How can a small protein hold on to a surface where a strand offers backbone hydrogen bonds, tyrosines and leucines offer greasy patches, and charged residues sit close by? That was the problem posed by this site on UDP-4-amino-4,6-dideoxy-N-acetyl-beta-L-altrosamine N-acetyltransferase from Nitrincola, and the candidate was a 63-residue minibinder. All structures and binding outcomes here came from computer prediction, and none was measured at the bench.

The target sequence: MTNKDLPLLLTWRNHPDIRKFMYTQHEITLSEHQNWFDKVSRDPTRQLLLYYDYYNPVGFCQFTINKHRAEWGFYLSPEATTGAGTRLGKTALNYAFDEMQLHKVSGEALDFNLPSVKFHRKLGFVDEGCLRDHAEIDGKYYDIYCFGLLKTEWHSKREKL

The starting binder: MKKYDDDETFAVKLSDGGTYIATLPRPKKKDDETAEELAERKKRIIGEALGVDPDKLKIVYEN

Predicted structure:
């Protein structure tokens, strides 16, 4: 991902189908998105990946790295087709474990983000807990489901995807 | 139709710090093409697909 991709990512991030699953619910301005990119692109603990399926950008993935463990976050284009999420996930996790040499990737999902919960389990993430009323959004409280995936678990699982 | 049967997945880094991951059709090696010439032609194909300068990219992962 580079600076040229920000307008596209802004469009995805502000789409109602994407935004409704974000902790920050308001629309992001281009200036806010640019400031975010300038900060994170210079941070060696942050990796920003834009996924192309053939000639089309279809998804975004990011990692926040602490030594050999990282937290990940992702979203797809609203126009992504069936299977694009699995292809993004497989490619991103291969990069994380094989190129970045991570030991573990962790993820989380709001309790109502059923697509994300199903996606983590499909990729072989192990349920690692539930943080009760951990997210406050518009005065309401939601649980956060926590997921973990070890390098060895991914290497076994990817053969079956 | 098996669009993804003869595809490759990869990660590329740009010299100015950007990273992309992608799935593209696997290019067929030409009869007189060396492995180095194929790798250079792959960079051109990737640069066009991603809209980035192929002279700035390095393939850092292939699957």
């Amino acid at each position: 991902m580079t600076n040229k991709d920000l307008p596209l990512l802004l469009t995805w991030r502000n789409h109602p189908d994407i935004r409704k699953f974000m902790y920050t619910q308001h629309e992001i301005t281009l200036s806010e998105h640019q400031n975010w990119f300038d900060k994170v692109s210079r941070d060696p603990t942050r990796q920003l990946l834009l996924y192309y399926d053939y000639y089309n950008p279809v998804g975004f993935c990011q990692f926040t790295i602490n030594k050999h463990r990282a937290e990940w976050g992702f979203y797809l284009s609203p126009e992504a087709t069936t299977g694009a999420g699995t292809r993004l996930g497989k490619t991103a996790l291969n990069y994380a474990f094989d190129e970045m040499q991570l030991h573990k990737v962790s993820g989380e999902a709001l309790d109502f983000n059923l697509p994300s919960v199903k996606f983590h389990r499909k990729l072989g993430f192990v349920d690692e807990g539930c943080l009760r009323d951990h997210a406050e959004i518009d005065g309401k409280y939601y649980d956060i489901y926590c997921f973990g995936l070890l390098k060895t678990e991914w290497h076994s699982k990817r053969e079956k995807l | 139709m098996k669009k993804y049967d003869d595809d490759e997945t990869f990660a590329v880094k740009l010299s100015d710090g950007g990273t992309y991951i992608a799935t593209l059709p696997r290019p067929k090696k030409k009869d007189d093409e060396t492995a180095e010439e194929l790798a250079e032609r792959k960079k051109r194909i990737i640069g066009e697909a991603l809209g980035v300068d192929p002279d700035k990219l390095k393939i850092v992962y292939e699957n």

At the outset, the binder's second strand paired with the target backbone, T19 with target M1, I21 with target L50 and Y52, and T23 with target Y52 and Y54. On its third strand, Y61 reached the target helix bearing N94, D98 and E99. Each variant was compared with the best design so far, the reference.

The first variant, F10K+A11K+T23S+Y61M, sharply reduced predicted binding. No reliable pose emerged, so only the old contacts offered clues. Binder F10 had made no steady contact, but A11 had rested on target Y95, T23 had packed and hydrogen-bonded against target Y51, and Y61 had hydrogen-bonded to target D98. Any of these sites could have suffered.

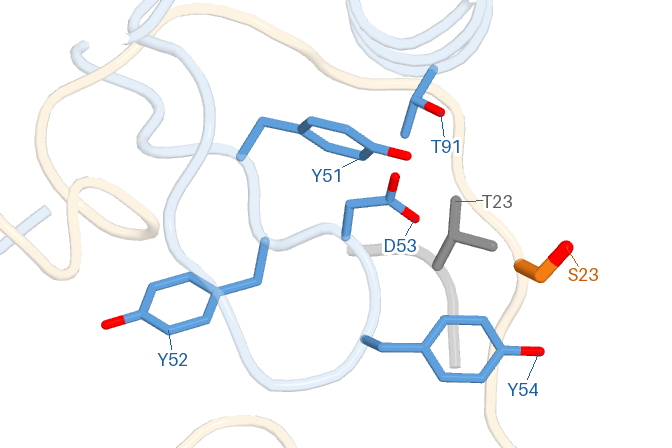
T23S laid onto the earlier pose near target Y51, Y52 and T91, with the old side chain gray, the new one orange and target residues blue. Only one of the repeated predictions is pictured each time, with dashes for its possible hydrogen bonds; the description keeps to bonds found in a majority of the models.

With F10Y+T19L+I21L+A22V, predicted binding improved. Both new leucines kept the strand pairing and the old packing, including on target L49, and both now reached target Y95. Binder V22 lay on target Y52 as alanine had, while Y10 made no steady contact. Fuller burial of the nonpolar patch between target strand and helix was a plausible cause, though no swap was isolated. This became the reference.

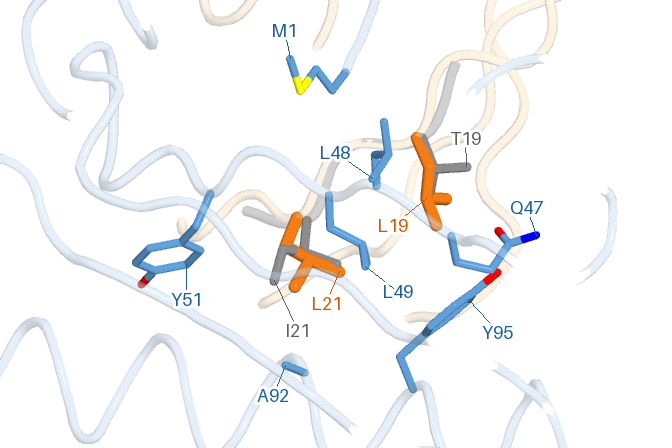
I21L and T19L beside target L49, Y51, A92 and Y95.

K3R+L24I+V60N reduced predicted binding. The binder's new R3 formed a salt bridge with target D53, but also came near the like charge of target R87. I24 only grazed target Y54, where leucine had packed, and position 60 stayed marginal. Binder L21 also lost its packing on target Y51 and A92, so the salt bridge may have cost more than it returned.

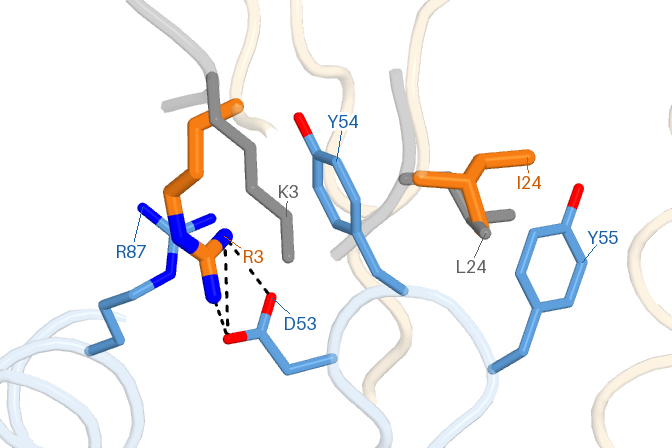
K3R and L24I near target D53, Y54 and R87.

Next came Y4L+L50M+V60I, which improved predicted binding. In the binder's opening loop, Y4 had hydrogen-bonded to target D53 and R87; leucine instead packed against target R87, K90 and L161, presumably using the greasy stems of the charged residues. M50 kept the contact with target Y52, and I60 remained peripheral. Binder T9 and T23 gained hydrogen bonds to target N94 and T91 respectively, while Y20 let go of target T2. All three swaps were carried forward.

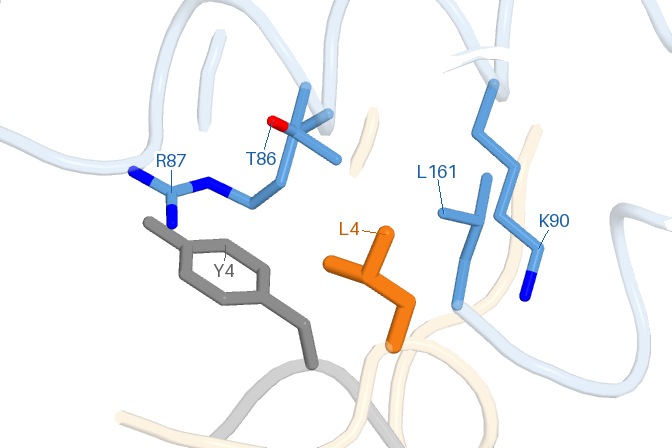
Y4L near target R87, K90 and L161, with the old binder laid onto the new pose.

Predicted binding fell steeply with T23E+L24G. The strand pairing survived, but the glutamate lost threonine's contacts with target T91 and R87 and put a negative charge near target D53. Glycine at 24 had no side chain to lay on target Y54. Repulsion and a looser strand end were both reasonable suspects.

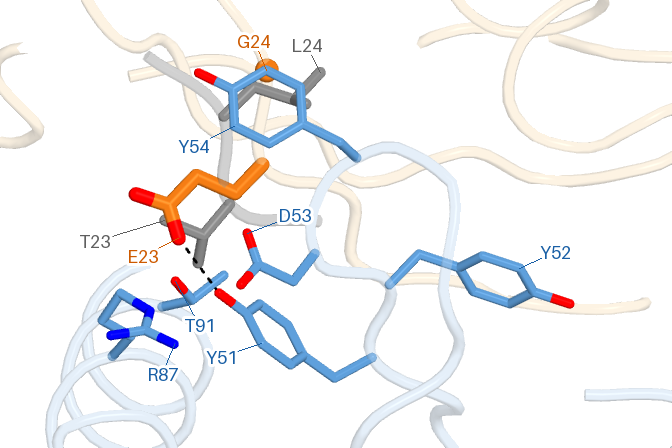
T23E and L24G among target Y51, D53, Y54, R87 and T91.

G18Q+T23S also left predicted binding greatly reduced. Binder Q18 added contacts with target M1 and T2. Serine at 23 still hydrogen-bonded to target Y51 and found D53, but no longer engaged T91 or R87. Threonine's methyl group may help seat the hydroxyl between strand and helix, although the glutamine could have shared the blame.

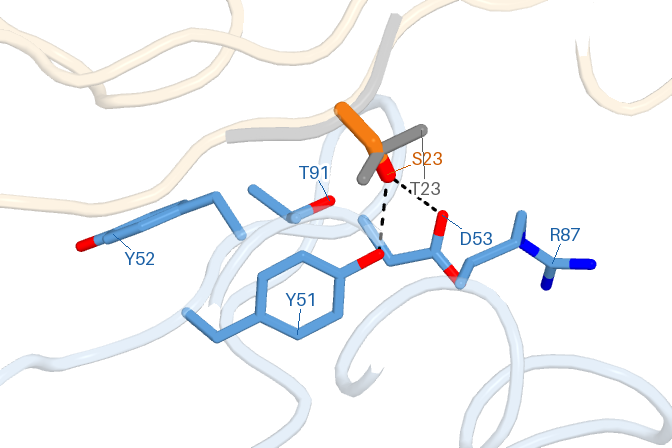
T23S near target Y51, D53, R87 and T91.

For G18Q+L19V+V22T+Y61R, the result was a large reduction in predicted binding. Binder Q18 again reached the target's first residues and T22 hydrogen-bonded to the backbone of target Y52, but V19 lost the backbone pairing with target M1. Arginine at 61 made a salt bridge to target D98, while giving up tyrosine's packing on target Y95 and approaching the positive target R158.

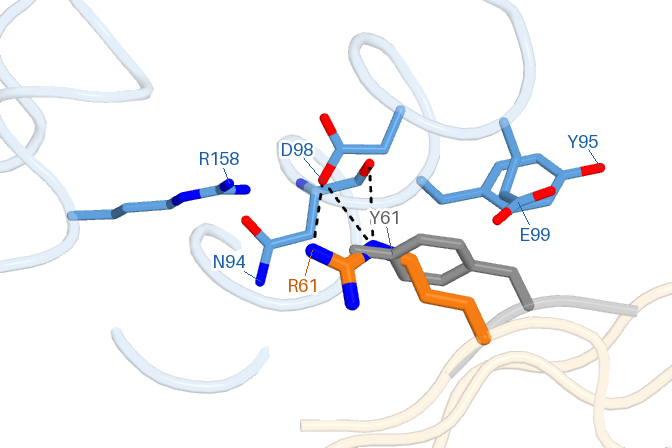
Y61R beside target N94, Y95, D98, E99 and R158.

L4Y+L19R+V22I left predicted binding essentially unchanged, and the reference stayed. The restored tyrosine packed only on target R87. Binder R19 kept the backbone pairing and traded target Y95 for Q47, while I22 lay on target Y52 as valine had. Unless the effects cancelled, these positions had some latitude.

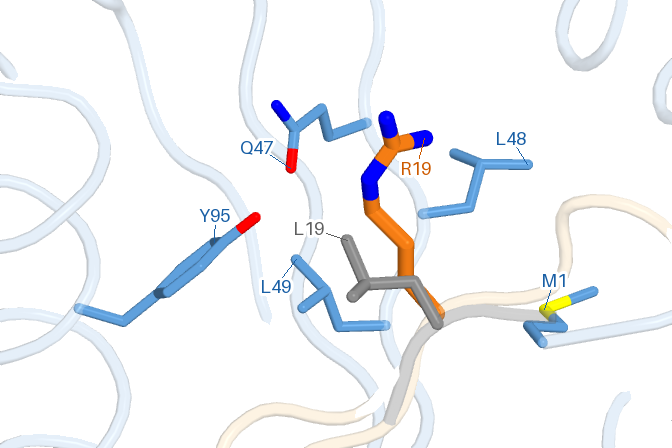
L19R near target M1, Q47, L49 and Y95.

With L19M+Y61R, predicted binding was heavily reduced. Methionine kept the backbone pairing and target Y95, but left target L49. Binder R61 again bridged to target D98 near R158, this time losing target N94 as well as Y95. Since position 19 had just accepted arginine, losing the ring at 61 looked the likelier cause.

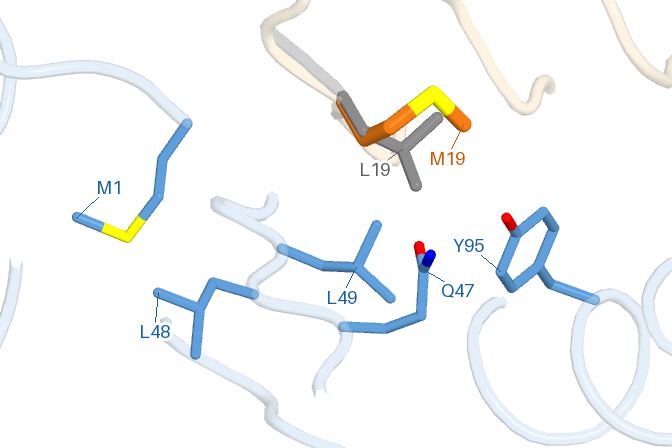
L19M near target M1, L49 and Y95.

Predicted binding held about level with V22A+P25T. Both new side chains made only glancing contact, where valine had packed on target Y52 and proline on target Y54. That packing apparently contributed little, and the reference was retained.

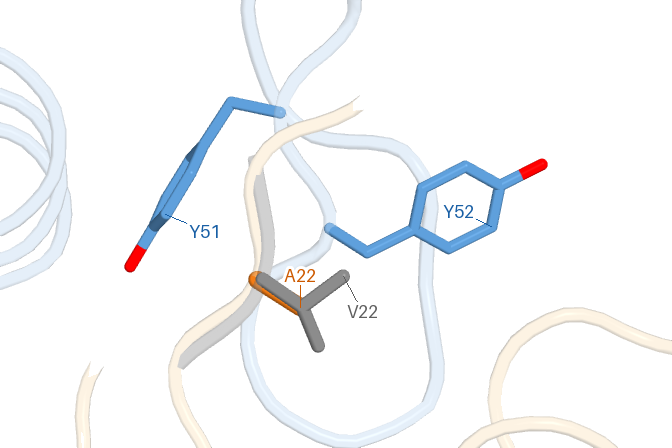
V22A beside target Y51 and Y52.

L19F+Y20I+L21N reduced predicted binding drastically, leaving no trustworthy pose. In the reference, binder L19 had lain on target L49 and Y95, Y20 had covered target L50 and Y52 while hydrogen-bonding to target D5, and L21 had nestled among target L49, Y51, T91, A92 and Y95. A polar amide would probably suit that last, largely nonpolar pocket poorly, but the three effects could not be separated.

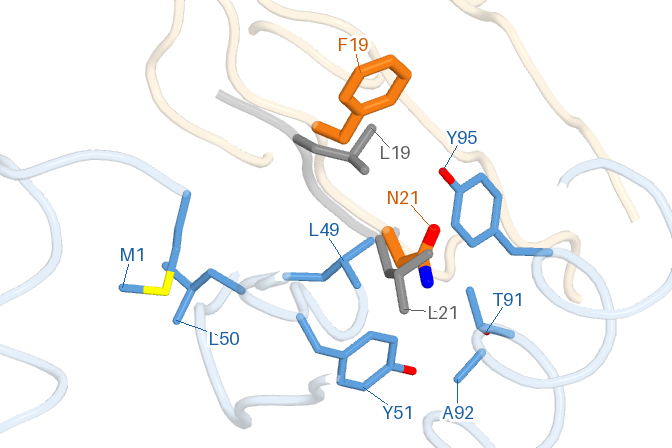
L21N and L19F laid onto the earlier pose near target L49, Y51, A92 and Y95.

L19G+E48Y made no appreciable difference to predicted binding and was not kept. Glycine gave up the packing on target L49 and Y95 but preserved the backbone pairing with target M1. On the binder's helix, Y48 packed on target Y55, which glutamate had only brushed. Either the side chain at 19 was dispensable or the new contacts compensated.

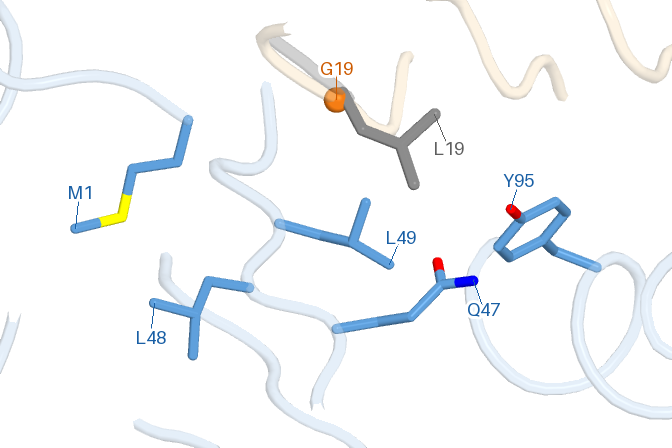
L19G near target M1, L49 and Y95.

With T9F+I46V, predicted binding was improved. On the binder's first strand, T9 had touched target T91 and hydrogen-bonded to target N94; phenylalanine gave up that bond and packed on target K90 and T91. The ring likely covered more of their nonpolar surface. Position 46 made no steady contact before or after, though an effect within the binder remained possible. This variant became the reference.

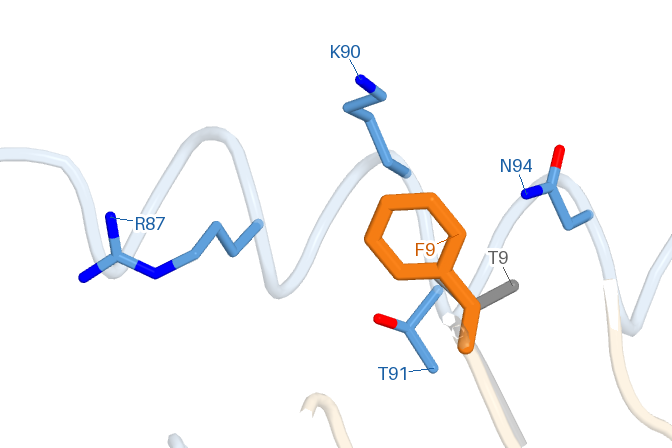
T9F beside target R87, K90, T91 and N94.

D5K+D7L+I59V left predicted binding much the same. The binder lost the salt bridge from its D5 to target K90 and the hydrogen bond from its D7 to target Y54, while L7 packed on target R87 and position 59 stayed out of contact. Such polar links compete with water, which may be why they seemed expendable. The reference stood.

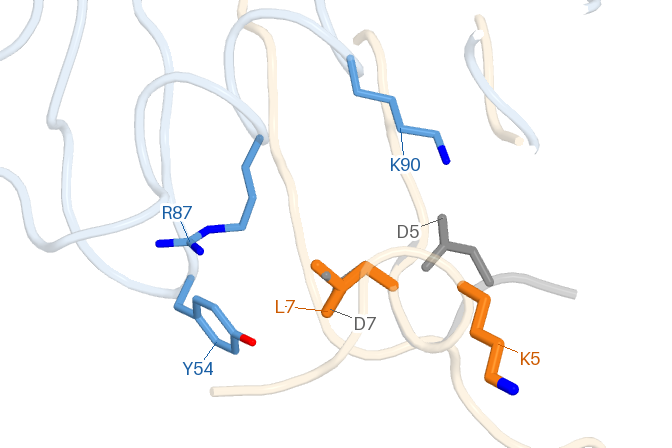
D7L and D5K near target Y54, R87 and K90.

A reduction in predicted binding followed A49L+N63R. Leucine on the binder's helix added target Y52 to alanine's contact with Y55. At the binder's end, arginine replaced a barely engaged asparagine and formed a salt bridge with target E159, but pressed against target R158. Repulsion there, or crowding at 49, may have outweighed the added contacts.

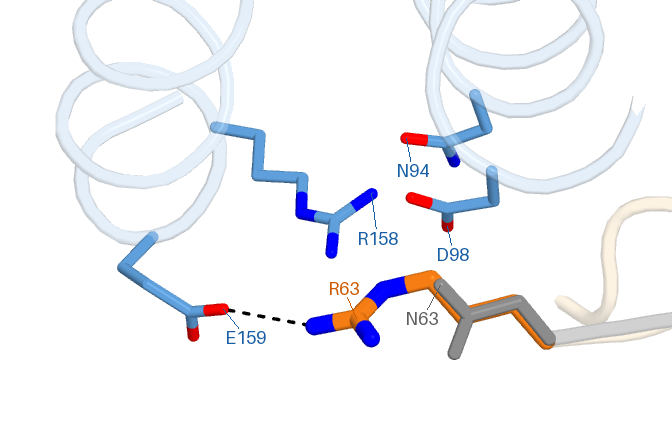
N63R near target D98, R158 and E159.

F9L+Y20L+L21A+Y61Q greatly reduced predicted binding, and the pose shifted. Binder L9 and L20 barely met the target, and A21 kept its backbone bonds but no longer reached target L49, A92 or Y95. Q61 held only target N94. Shrinking so many side chains together probably left too little packing to keep the strand in place.

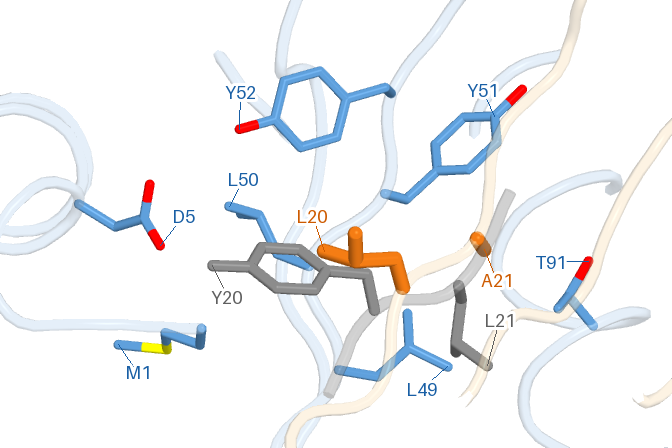
L21A and Y20L near target D5, L49, L50, Y51, Y52 and T91.

Predicted binding was severely reduced by K3P+R41L, with the binder adopting a different pose. Neither position made steady target contact before or after, so the contacts did not explain this result.

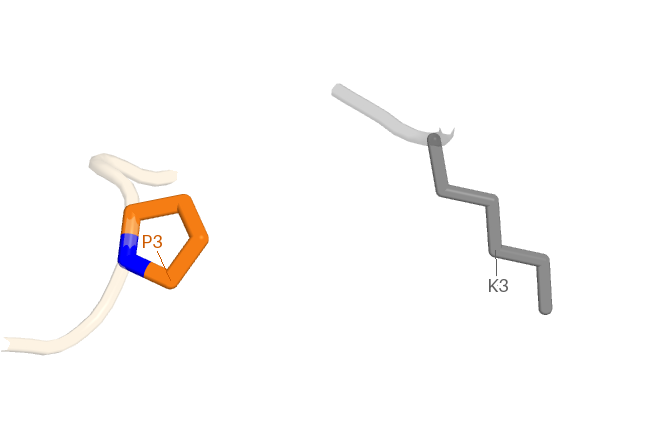
K3P with the old binder laid onto the new pose and no target residue close enough to draw.

D7F+V22Q+P25R+N63Q reduced predicted binding. Binder F7 traded a hydrogen bond for packing on target Y54 and R87, and Q22 exchanged packing on target Y52 for a hydrogen bond to the backbone of target Y54. R25 only skimmed that tyrosine, and Q63 stayed marginal. Binder Y61 also slipped off target Y95, but no single cause stood out.

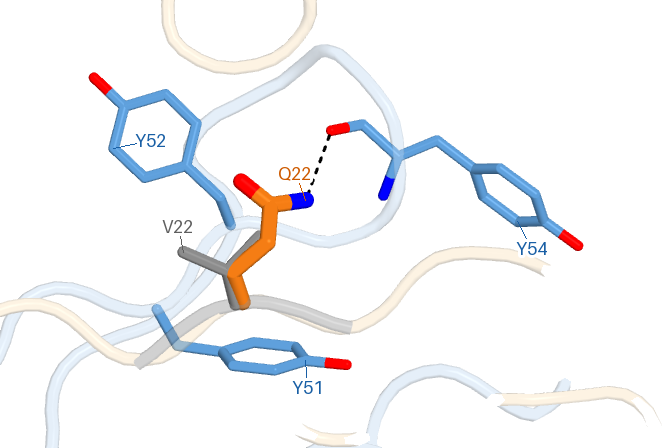
V22Q near target Y51, Y52 and Y54.

Y10N+A11W+A49V+M50Y brought a large reduction in predicted binding and no dependable pose. Binder Y10 had hardly touched the target, whereas A11, A49 and M50 had packed on target Y95, Y55 and Y52 respectively. Bulkier side chains may not have fitted there, or the binder's own fold may have been disturbed.

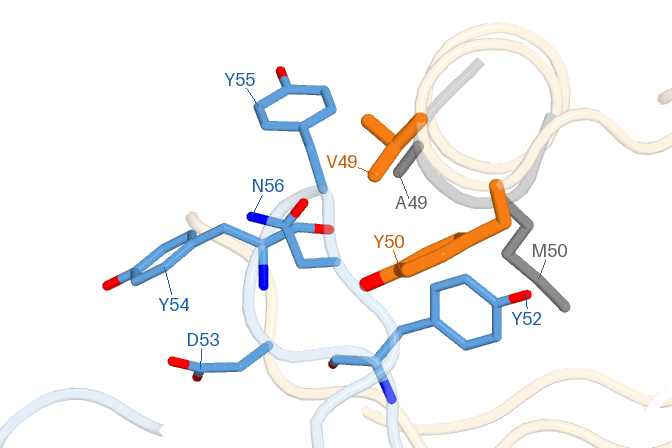
A49V and M50Y laid onto the earlier pose near target Y52, Y54 and Y55.

The best design overall therefore combined F10Y+T19L+I21L+A22V, Y4L+L50M+V60I and T9F+I46V. Its predicted binding was greatly improved over the start, and its interface was modelled with confidence.

The final binder: MKKLDDDEFYAVKLSDGGLYLVTLPRPKKKDDETAEELAERKKRIVGEAMGVDPDKLKIIYEN

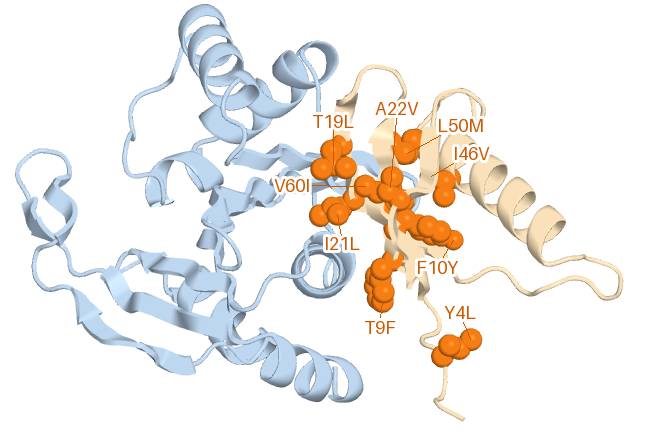
The final complex, with the target pale blue, the binder pale orange and side chains that differ from the start as orange spheres.

So what did this target want? With the caution that swaps always came in groups, the predictions favored a binder strand paired with the target backbone from L50 to Y54. Along it, they favored tyrosine at binder position 20, leucine at 21 in the pocket by target L49, Y51 and Y95, threonine at 23 between target Y51 and T91, and leucine at 24 on target Y54. Against the target helix, they favored phenylalanine at 9, a small alanine at 11 and tyrosine at 61. Binder position 19 accepted very different side chains, and 22 accepted several aliphatic ones.

The predictions argued against shrinking those central side chains or making the one at 21 polar, against added bulk at 11 and 49, and against placing an acid near target D53 or an arginine near target R87 or R158. Each variant that offered a new salt bridge also brought like charges together, and none improved predicted binding. Close, mostly nonpolar packing around an intact strand pairing fared best.